# Side-chain replacements in a nanobody against Mini-ribonuclease 3

The target is Mini-ribonuclease 3 from the Terrabacteria group.

Target sequence: MNTKLINIQVLALLGDAIYSLYIREKLIEVGYNDIEKIQKKQVEYVSAKGEVKALNYLIDNNLLTNDELDIVKRGRNYKNNSHPKNTDIITYKLSTGFESLLGDLYLNNNERLYEILNLIEVK

Starting nanobody, numbered sequentially along the chain: QVQLVESGGGLVQAGGTLKLSCAASGSISSLNEMAWYRQAPGKQRELVASITHLGFTNYADSVKGRFTISKDNAENTLYLRMNSLKPEDTAVYYCKAFRAVGVRYYVYWGQGTQVTVSS

This is the structural model for those sequences.
Amino acid sequence: MNTKLINIQVLALLGDAIYSLYIREKLIEVGYNDIEKIQKKQVEYVSAKGEVKALNYLIDNNLLTNDELDIVKRGRNYKNNSHPKNTDIITYKLSTGFESLLGDLYLNNNERLYEILNLIEVK
Amino acid sequence: QVQLVESGGGLVQAGGTLKLSCAASGSISSLNEMAWYRQAPGKQRELVASITHLGFTNYADSVKGRFTISKDNAENTLYLRMNSLKPEDTAVYYCKAFRAVGVRYYVYWGQGTQVTVSS
Repeated sequence: MNTKLINIQVLALLGDAIYSLYIREKLIEVGYNDIEKIQKKQVEYVSAKGEVKALNYLIDNNLLTNDELDIVKRGRNYKNNSHPKNTDIITYKLSTGFESLLGDLYLNNNERLYEILNLIEVK
Repeated sequence: QVQLVESGGGLVQAGGTLKLSCAASGSISSLNEMAWYRQAPGKQRELVASITHLGFTNYADSVKGRFTISKDNAENTLYLRMNSLKPEDTAVYYCKAFRAVGVRYYVYWGQGTQVTVSS
């Protein structure tokens, strides 16, 4: 099945879950063991601002292919009448682009998904 | 640890068909992704086709419509059915598997099987 035929918002929904799971697993790996600290710390990464920081790192360091950038643009450019109250529209659209990329790679290219995830530092 | 063994390669006339098999030493249902790559003499190894654990497939443009990737979880085997073969498809074909465990991931390669397409 071609992921280009899948609704970009569905890919973003999937990518949100994948990234949240990965970040939690990574925090446990680096030594976090307190639920309140993990919940607080993960927000630095899984919030829209945290996701945009990761996305900008990948873009600024030329770590994404043109095809991957196109997926990010599709998610970013999706027309939406609303966004979360505590997030500006630009940050929300960019985070949706990042999540769409992760969702696409989860379905279509798992190895590349993990290559990208491993480039994002979690401390 | 996963060992991969390819078979089904050989010599075939242009326009012919071959079916490659890749037998895994363990359950392929636990693998996140499997793929076929190929390497022609003097060229870099390139992706031919891939299949994820959810059944999503990718194909190189050069083989799209001619090749079909599939897997059989019960037999722990990955397949590549190659139709309408061309001399340009001549290469060593490699099986690849990808497994993720938490934040860690592992890649496994087979030793390859030769496919030669004569005109």

Every structure and every effect on binding described here is a computed prediction, with no measurement behind it.

## Round 1: phenylalanine 56 to leucine

Replacing phenylalanine 56 with leucine in the binder's CDR2 is predicted to destabilize the complex. The ring lies against target Met1, Thr3, Ile6 and Leu107, bridging the N-terminus and a helix. Leucine keeps Met1 and Leu107 but lets go of Thr3 and Ile6. Binder Thr57 gains a backbone hydrogen bond to Met1, while binder Thr52 loses its hold on Leu107 and binder Asn32 comes away from target Asn110. Leucine seems too small to span this largely hydrophobic patch, and the starting design remains the baseline.

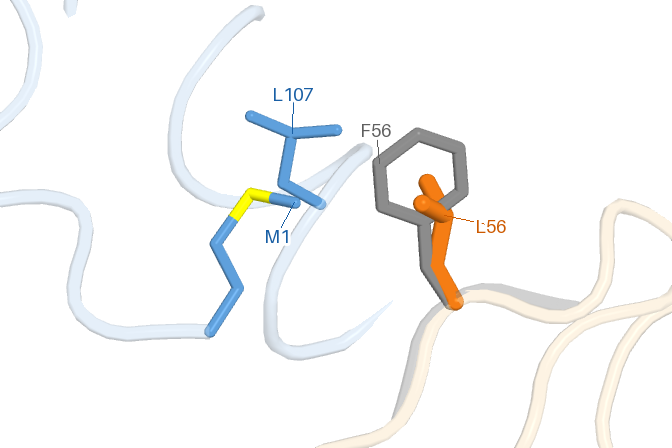
Phenylalanine 56 to leucine beside target Met1 and Leu107, with the old binder laid onto the new pose, the old side chain gray, the new one orange and target residues blue. In every panel, a dashed line is a polar contact in that particular model; the text goes by what most predictions agree on, which may be fewer bonds.

## Round 2: arginine 104 to glutamine

With arginine 104 changed to glutamine in CDR3, the modelled interaction is about as strong as before. The salt bridge to Glu29, on a target helix, becomes a hydrogen bond to the same carboxylate. A neutral donor apparently serves about as well as a positive charge here. The baseline keeps arginine.

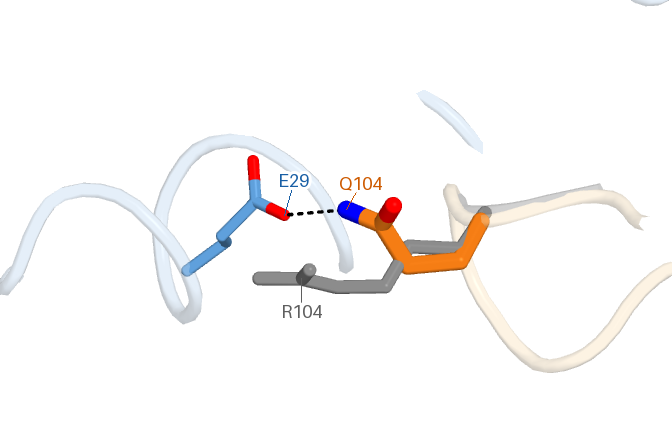
Arginine 104 to glutamine, with target Glu29.

## Round 3: glutamate 33 to tyrosine

Changing glutamate 33 to tyrosine in CDR1 leaves the predicted stability essentially unchanged. The glutamate rests on target Asn109 and Asn110 and hydrogen bonds to the backbone of Asn110 and Glu111. Tyrosine retains the packing but loses those bonds. Shedding a negative charge near Glu111 may offset the loss. The replacement is not kept.

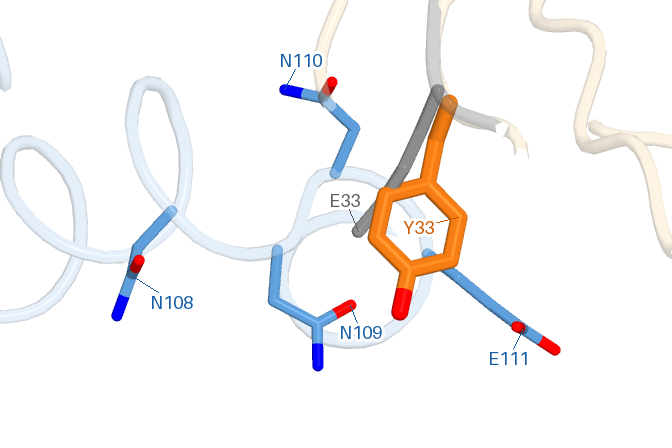
Glutamate 33 to tyrosine, with target Asn108, Asn109, Asn110 and Glu111.

## Round 4: glutamate 33 to glutamine and leucine 54 to isoleucine

The modelled interface improves when glutamate 33 goes to glutamine and leucine 54 to isoleucine. Gln33 preserves the hydrogen bonds to the backbone of target Asn110 and Glu111, no longer packs against Asn110, and adds a hydrogen bond to the loop residue Asn109. An amide can both donate and accept, and it brings no negative charge toward Glu111, which plausibly suits this spot. In CDR2, position 54 shifts its packing from target Tyr106 to Leu107. Either replacement could be responsible for the gain, and both enter the baseline.

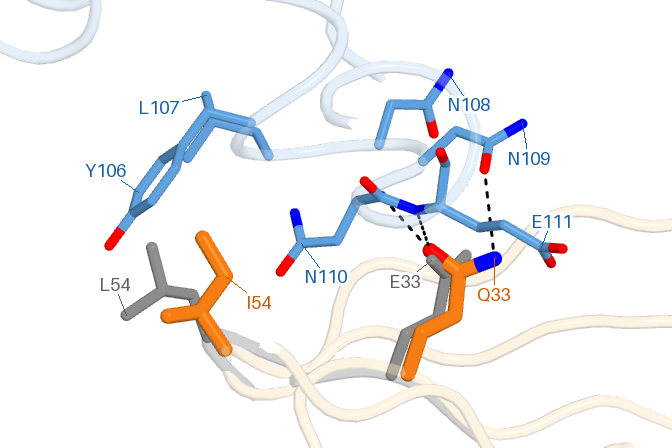
Glutamate 33 to glutamine and leucine 54 to isoleucine, with target residues Tyr106 through Glu111.

## Round 5: phenylalanine 56 to leucine and phenylalanine 98 to tyrosine

Together, phenylalanine 56 to leucine and phenylalanine 98 to tyrosine are predicted to destabilize the complex severely. In the baseline, Phe56 covers the N-terminal patch, and Phe98 in CDR3 lies against Asn110, Glu111 and Tyr114 on a target helix. The variant cannot be placed reliably, so its contacts are unknown. Leu56 was already unfavorable alone, and the extra hydroxyl at 98 may add crowding, but its share is uncertain. Both are dropped.

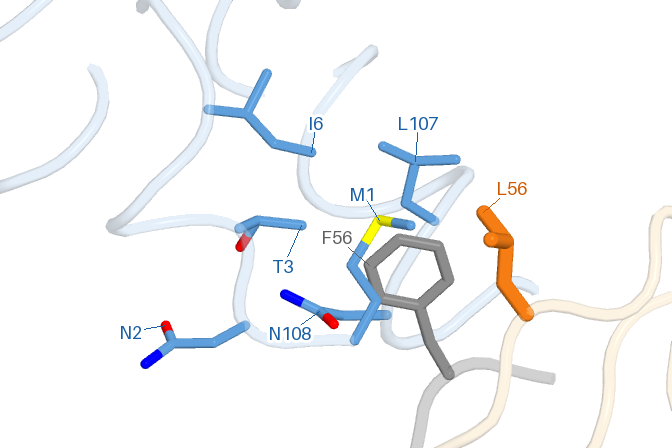
Phenylalanine 56 to leucine, with target Met1, Asn2, Thr3, Ile6, Leu107 and Asn108.

## Round 6: phenylalanine 56 to valine and tyrosine 105 to arginine

The modelled interaction gets much weaker with phenylalanine 56 changed to valine and tyrosine 105 to arginine. No trustworthy binding arrangement emerges. The pair removes aromatic packing at separate sites: Phe56 on the N-terminal patch, and Tyr105 of CDR3 on target Tyr114 and Asn118. Short valine and flexible, charged arginine are probably poor substitutes for flat rings, though their effects cannot be separated. The baseline stands.

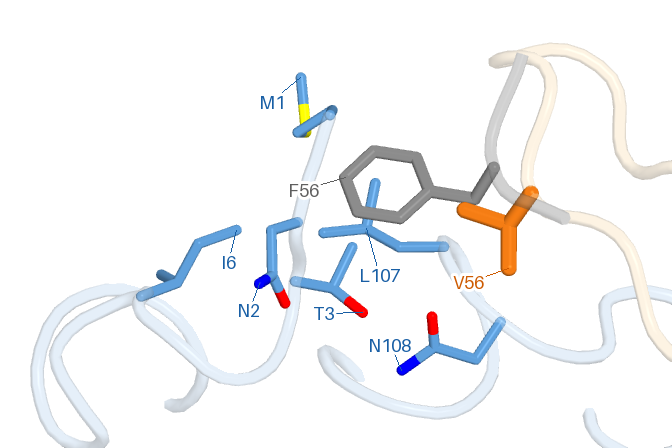
Phenylalanine 56 to valine, with target Met1, Asn2, Thr3, Ile6, Leu107 and Asn108.

## Round 7: valine 103 to threonine

Valine 103 to threonine, in CDR3, makes no appreciable difference to the modelled interface. Valine sits against target Tyr22, Glu25, Lys26 and Glu29, all helical residues. Threonine has nearly the same shape and keeps the packing on Tyr22, Glu25 and Lys26, while hydrogen bonding to Glu29 and, through its backbone, to target Asn118. The new bonds may only repay the cost of stripping water from a hydroxyl. Valine stays.

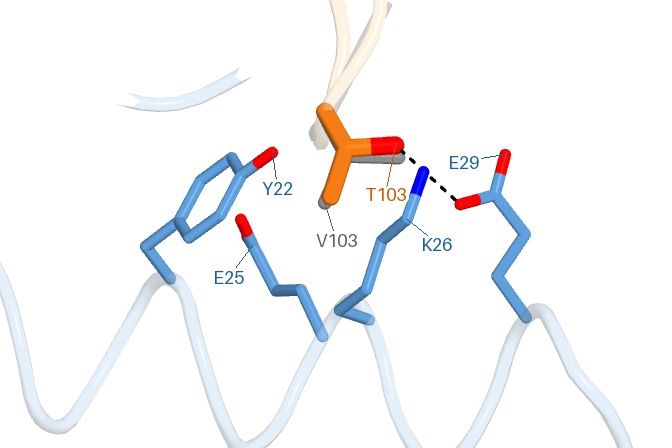
Valine 103 to threonine, with target Tyr22, Glu25, Lys26 and Glu29.

## Round 8: lysine 96 to arginine

When lysine 96, at the base of CDR3, becomes arginine, the modelled interface deteriorates. Both side chains form a salt bridge with target Glu111, so the contacts do not explain the difference. The broader guanidinium group may fit less comfortably than lysine's compact amino group. The baseline retains lysine.

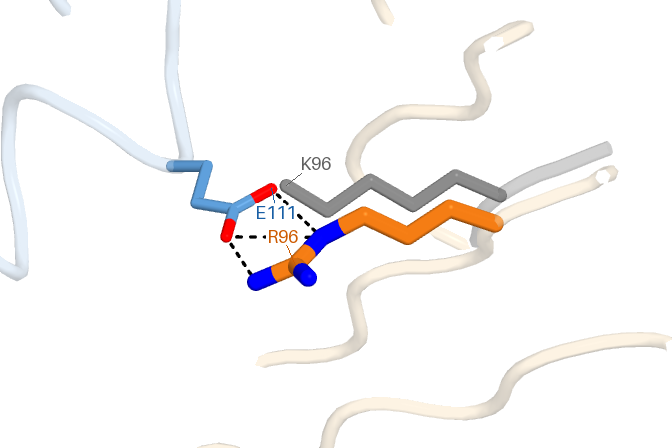
Lysine 96 to arginine, with target Glu111.

## Round 9: lysine 96 to serine

Lysine 96 to serine is predicted to destabilize the complex greatly. Serine is short and neutral, and the salt bridge to target Glu111 disappears with no lasting contact in its place. Taken with the arginine result, this suggests that the positive charge matters a great deal and that the shape carrying it matters too. Serine is discarded.

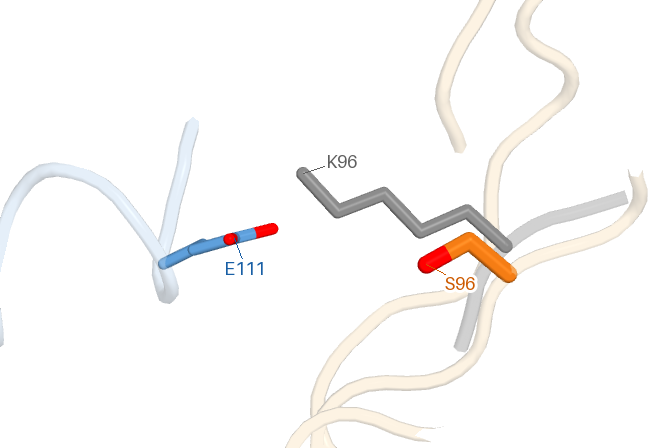
Lysine 96 to serine, with target Glu111.

## Round 10: phenylalanine 56 to glycine and glycine 102 to serine

Combining phenylalanine 56 to glycine with glycine 102 to serine makes the modelled interaction weaker. Without its ring, position 56 only grazes target Met1, Leu107 and Asn108. Position 102 in CDR3 brushes target Glu25 and Tyr114 whether it is glycine or serine. The uncovered N-terminal patch is the likelier cause, although serine could also restrict the loop's backbone. Neither is carried forward.

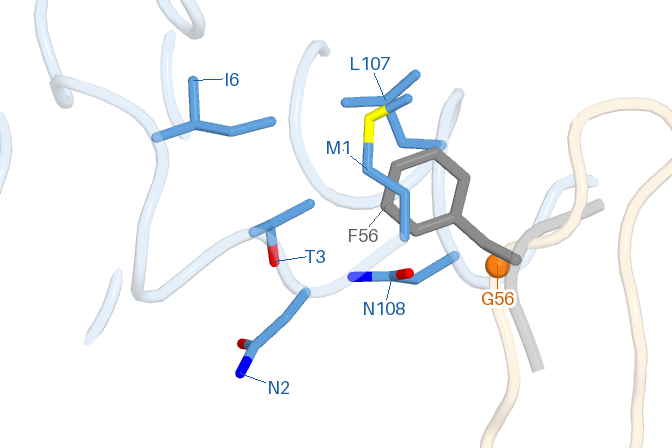
Phenylalanine 56 to glycine, with target Met1, Asn2, Thr3, Ile6, Leu107 and Asn108.

## Round 11: phenylalanine 98 to isoleucine

The modelled interface deteriorates sharply on changing phenylalanine 98 to isoleucine. Where the ring meets target Asn110, Glu111 and Tyr114, isoleucine reaches only Glu111, and binder Val103 also slips off target Glu29. That more distant change hints that a side chain branched close to the backbone disturbs how CDR3 sits, so lost packing at 98 need not be the cause. The baseline is unchanged.

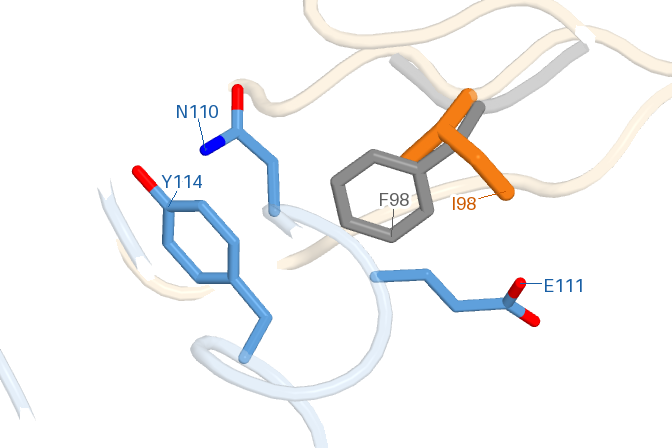
Phenylalanine 98 to isoleucine, with target Asn110, Glu111 and Tyr114.

## Round 12: phenylalanine 98 to tryptophan and glycine 102 to arginine

A large destabilization is predicted for phenylalanine 98 to tryptophan paired with glycine 102 to arginine. The model finds no convincing placement for this binder. Both replacements add bulk to CDR3, one against target Asn110, Glu111 and Tyr114, the other where glycine just skims Glu25 and Tyr114. Crowding is a reasonable guess, but it cannot be pinned on either residue, and both are set aside.

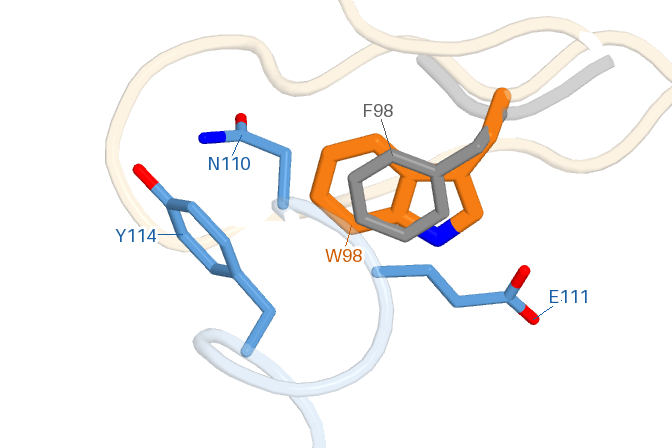
Phenylalanine 98 to tryptophan, with target Asn110, Glu111 and Tyr114.

## Round 13: asparagine 32 to proline and valine 107 to tryptophan

With asparagine 32 replaced by proline and valine 107 by tryptophan, the modelled interaction becomes far weaker. In CDR1, Pro32 still packs against target Asn110, as asparagine does. In CDR3, Trp107 gives up valine's glancing contact with target Glu111 and finds no stable partner. These small differences hardly account for the drop. Proline's rigid backbone or tryptophan's bulk may unsettle the loops. The pair is not adopted.

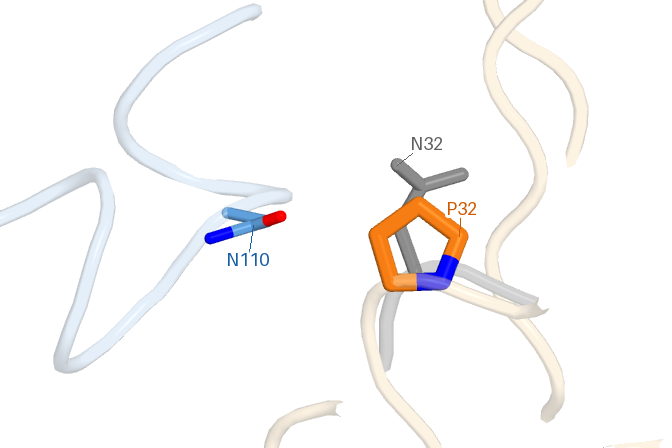
Asparagine 32 to proline, with target Asn110.

## Round 14: asparagine 58 to histidine and valine 103 to tyrosine

Asparagine 58 to histidine, together with valine 103 to tyrosine, is predicted to destabilize the complex strongly. The resulting pose is too uncertain to read. In the baseline, Asn58 of CDR2 hydrogen bonds to both the side chain and the backbone of target Asn108, a pairing that histidine may not reproduce. Tyrosine could also be too large for valine's seat among target Tyr22, Glu25, Lys26 and Glu29. Either might be to blame, and neither is kept.

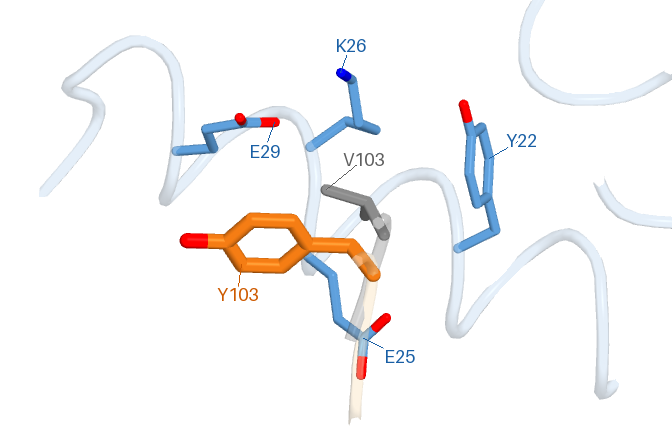
Valine 103 to tyrosine, with target Tyr22, Glu25, Lys26 and Glu29.

## Round 15: phenylalanine 56 to valine and valine 103 to histidine

The modelled interface deteriorates badly with phenylalanine 56 to valine and valine 103 to histidine. Val56 abandons target Met1, Thr3, Ile6 and Leu107 and rests on Asn108 alone. His103 keeps target Tyr22, Lys26 and Glu29 and adds a hydrogen bond to Glu29, but loses Glu25. The loss at 56 echoes the earlier rounds, though histidine may contribute as well. The baseline carries on without them.

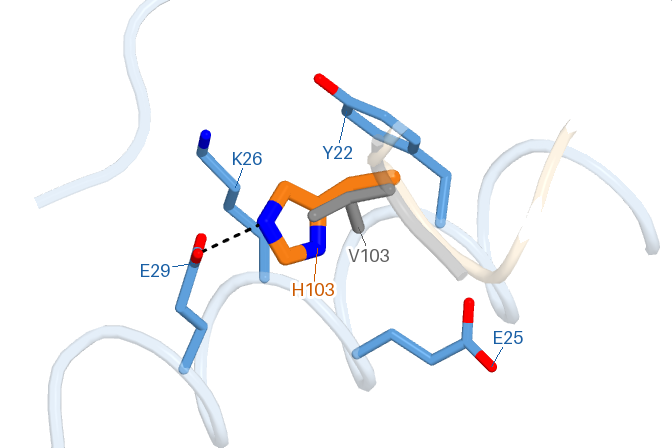
Valine 103 to histidine, with target Tyr22, Glu25, Lys26 and Glu29.

## Round 16: phenylalanine 98 to glycine

Phenylalanine 98 to glycine is predicted to stabilize the complex. Glycine makes no persistent contact with the target, but binder Tyr105 now packs on target Asn110 and Glu111, which the phenylalanine used to cover, as well as on Tyr114. Binder Val103 gains a backbone hydrogen bond to target Asn118 and loses its packing on Glu29, while binder Gln33 loses its bond to the Glu111 backbone.

The likely explanation is that glycine gives CDR3 the room and flexibility to settle differently, letting Tyr105 take over. Isoleucine would shed the ring's contacts without offering that freedom. Gly98 joins the baseline.

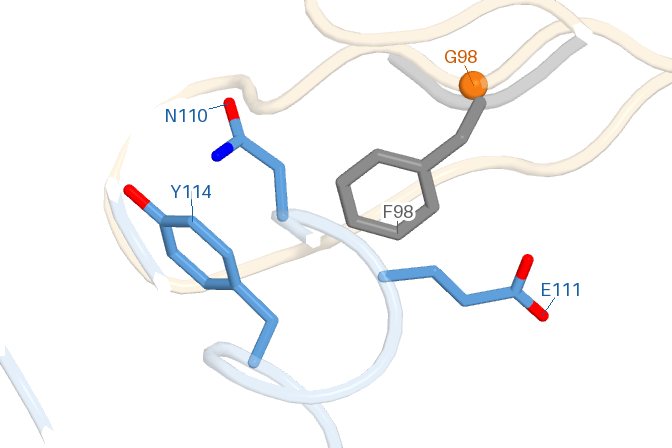
Phenylalanine 98 to glycine, with target Asn110, Glu111 and Tyr114.

## Round 17: valine 107 to isoleucine

The modelled interaction holds about level when valine 107 becomes isoleucine. The added carbon turns a marginal contact with target Glu111 into proper packing, but a little more hydrocarbon against a charged residue seems to be worth little. The baseline keeps valine.

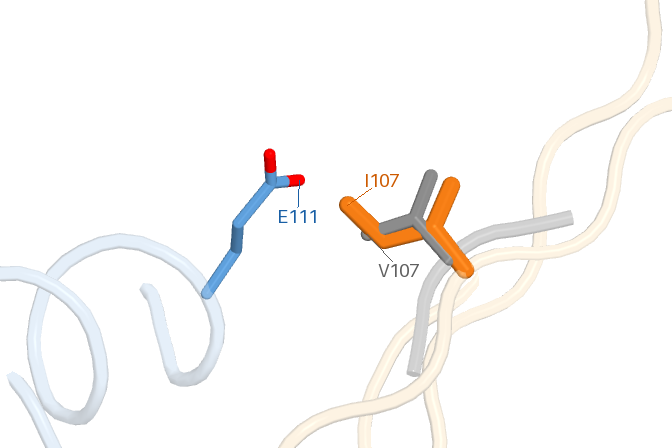
Valine 107 to isoleucine, with target Glu111.

## The resulting design

The best design is that of round 16, carrying glutamate 33 to glutamine, leucine 54 to isoleucine and phenylalanine 98 to glycine. Its interface is modelled with confidence, and it is predicted to form a far more stable complex than the starting nanobody.

Final sequence: QVQLVESGGGLVQAGGTLKLSCAASGSISSLNQMAWYRQAPGKQRELVASITHIGFTNYADSVKGRFTISKDNAENTLYLRMNSLKPEDTAVYYCKAGRAVGVRYYVYWGQGTQVTVSS

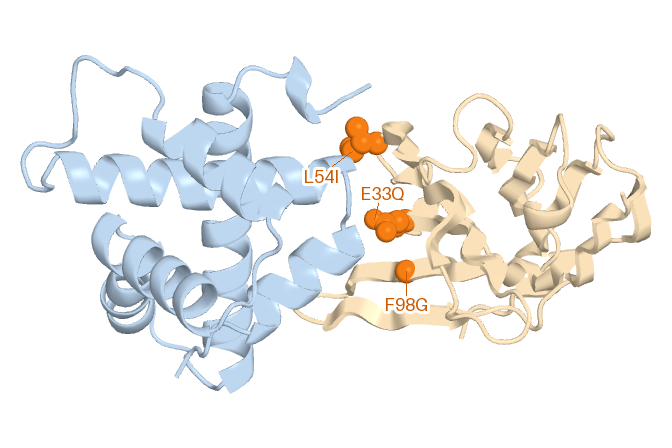
The whole final complex, with the target pale blue, the binder pale orange and the side chains that differ from the start as orange spheres.

## What this target wants from a binder

The predictions favor a binder that grips the target from Tyr106 to Tyr114 and extends to the N-terminus on one side and the Tyr22 to Glu29 helix on the other. The clearest preferences are for phenylalanine at binder position 56, spanning target Met1, Thr3, Ile6 and Leu107, and lysine at 96, paired with target Glu111.

The target's asparagines are met by polar side chains: binder Asn58 bonds to Asn108, Gln33 to Asn109, and Asn32 and His53 to Asn110. Binder Thr52 and Ile54 pack against target Leu107, with His53 and Ile54 on Tyr106. The benefit of Gln33 and Ile54 is known only as a pair.

In CDR3, the models favor glycine at 98, apparently so that Tyr105 can cover target Asn110, Glu111 and Tyr114. Compact valine or threonine suits 103, arginine or glutamine at 104 serves target Glu29, and valine or isoleucine is tolerated at 107.

The predictions argue against smaller side chains at 56, serine or arginine at 96, and isoleucine at 98. Extra bulk at 98, 102, 103 or 107 also warrants caution, as do Pro32, His58 and Arg105, although the unfavorable results for these all come from paired replacements.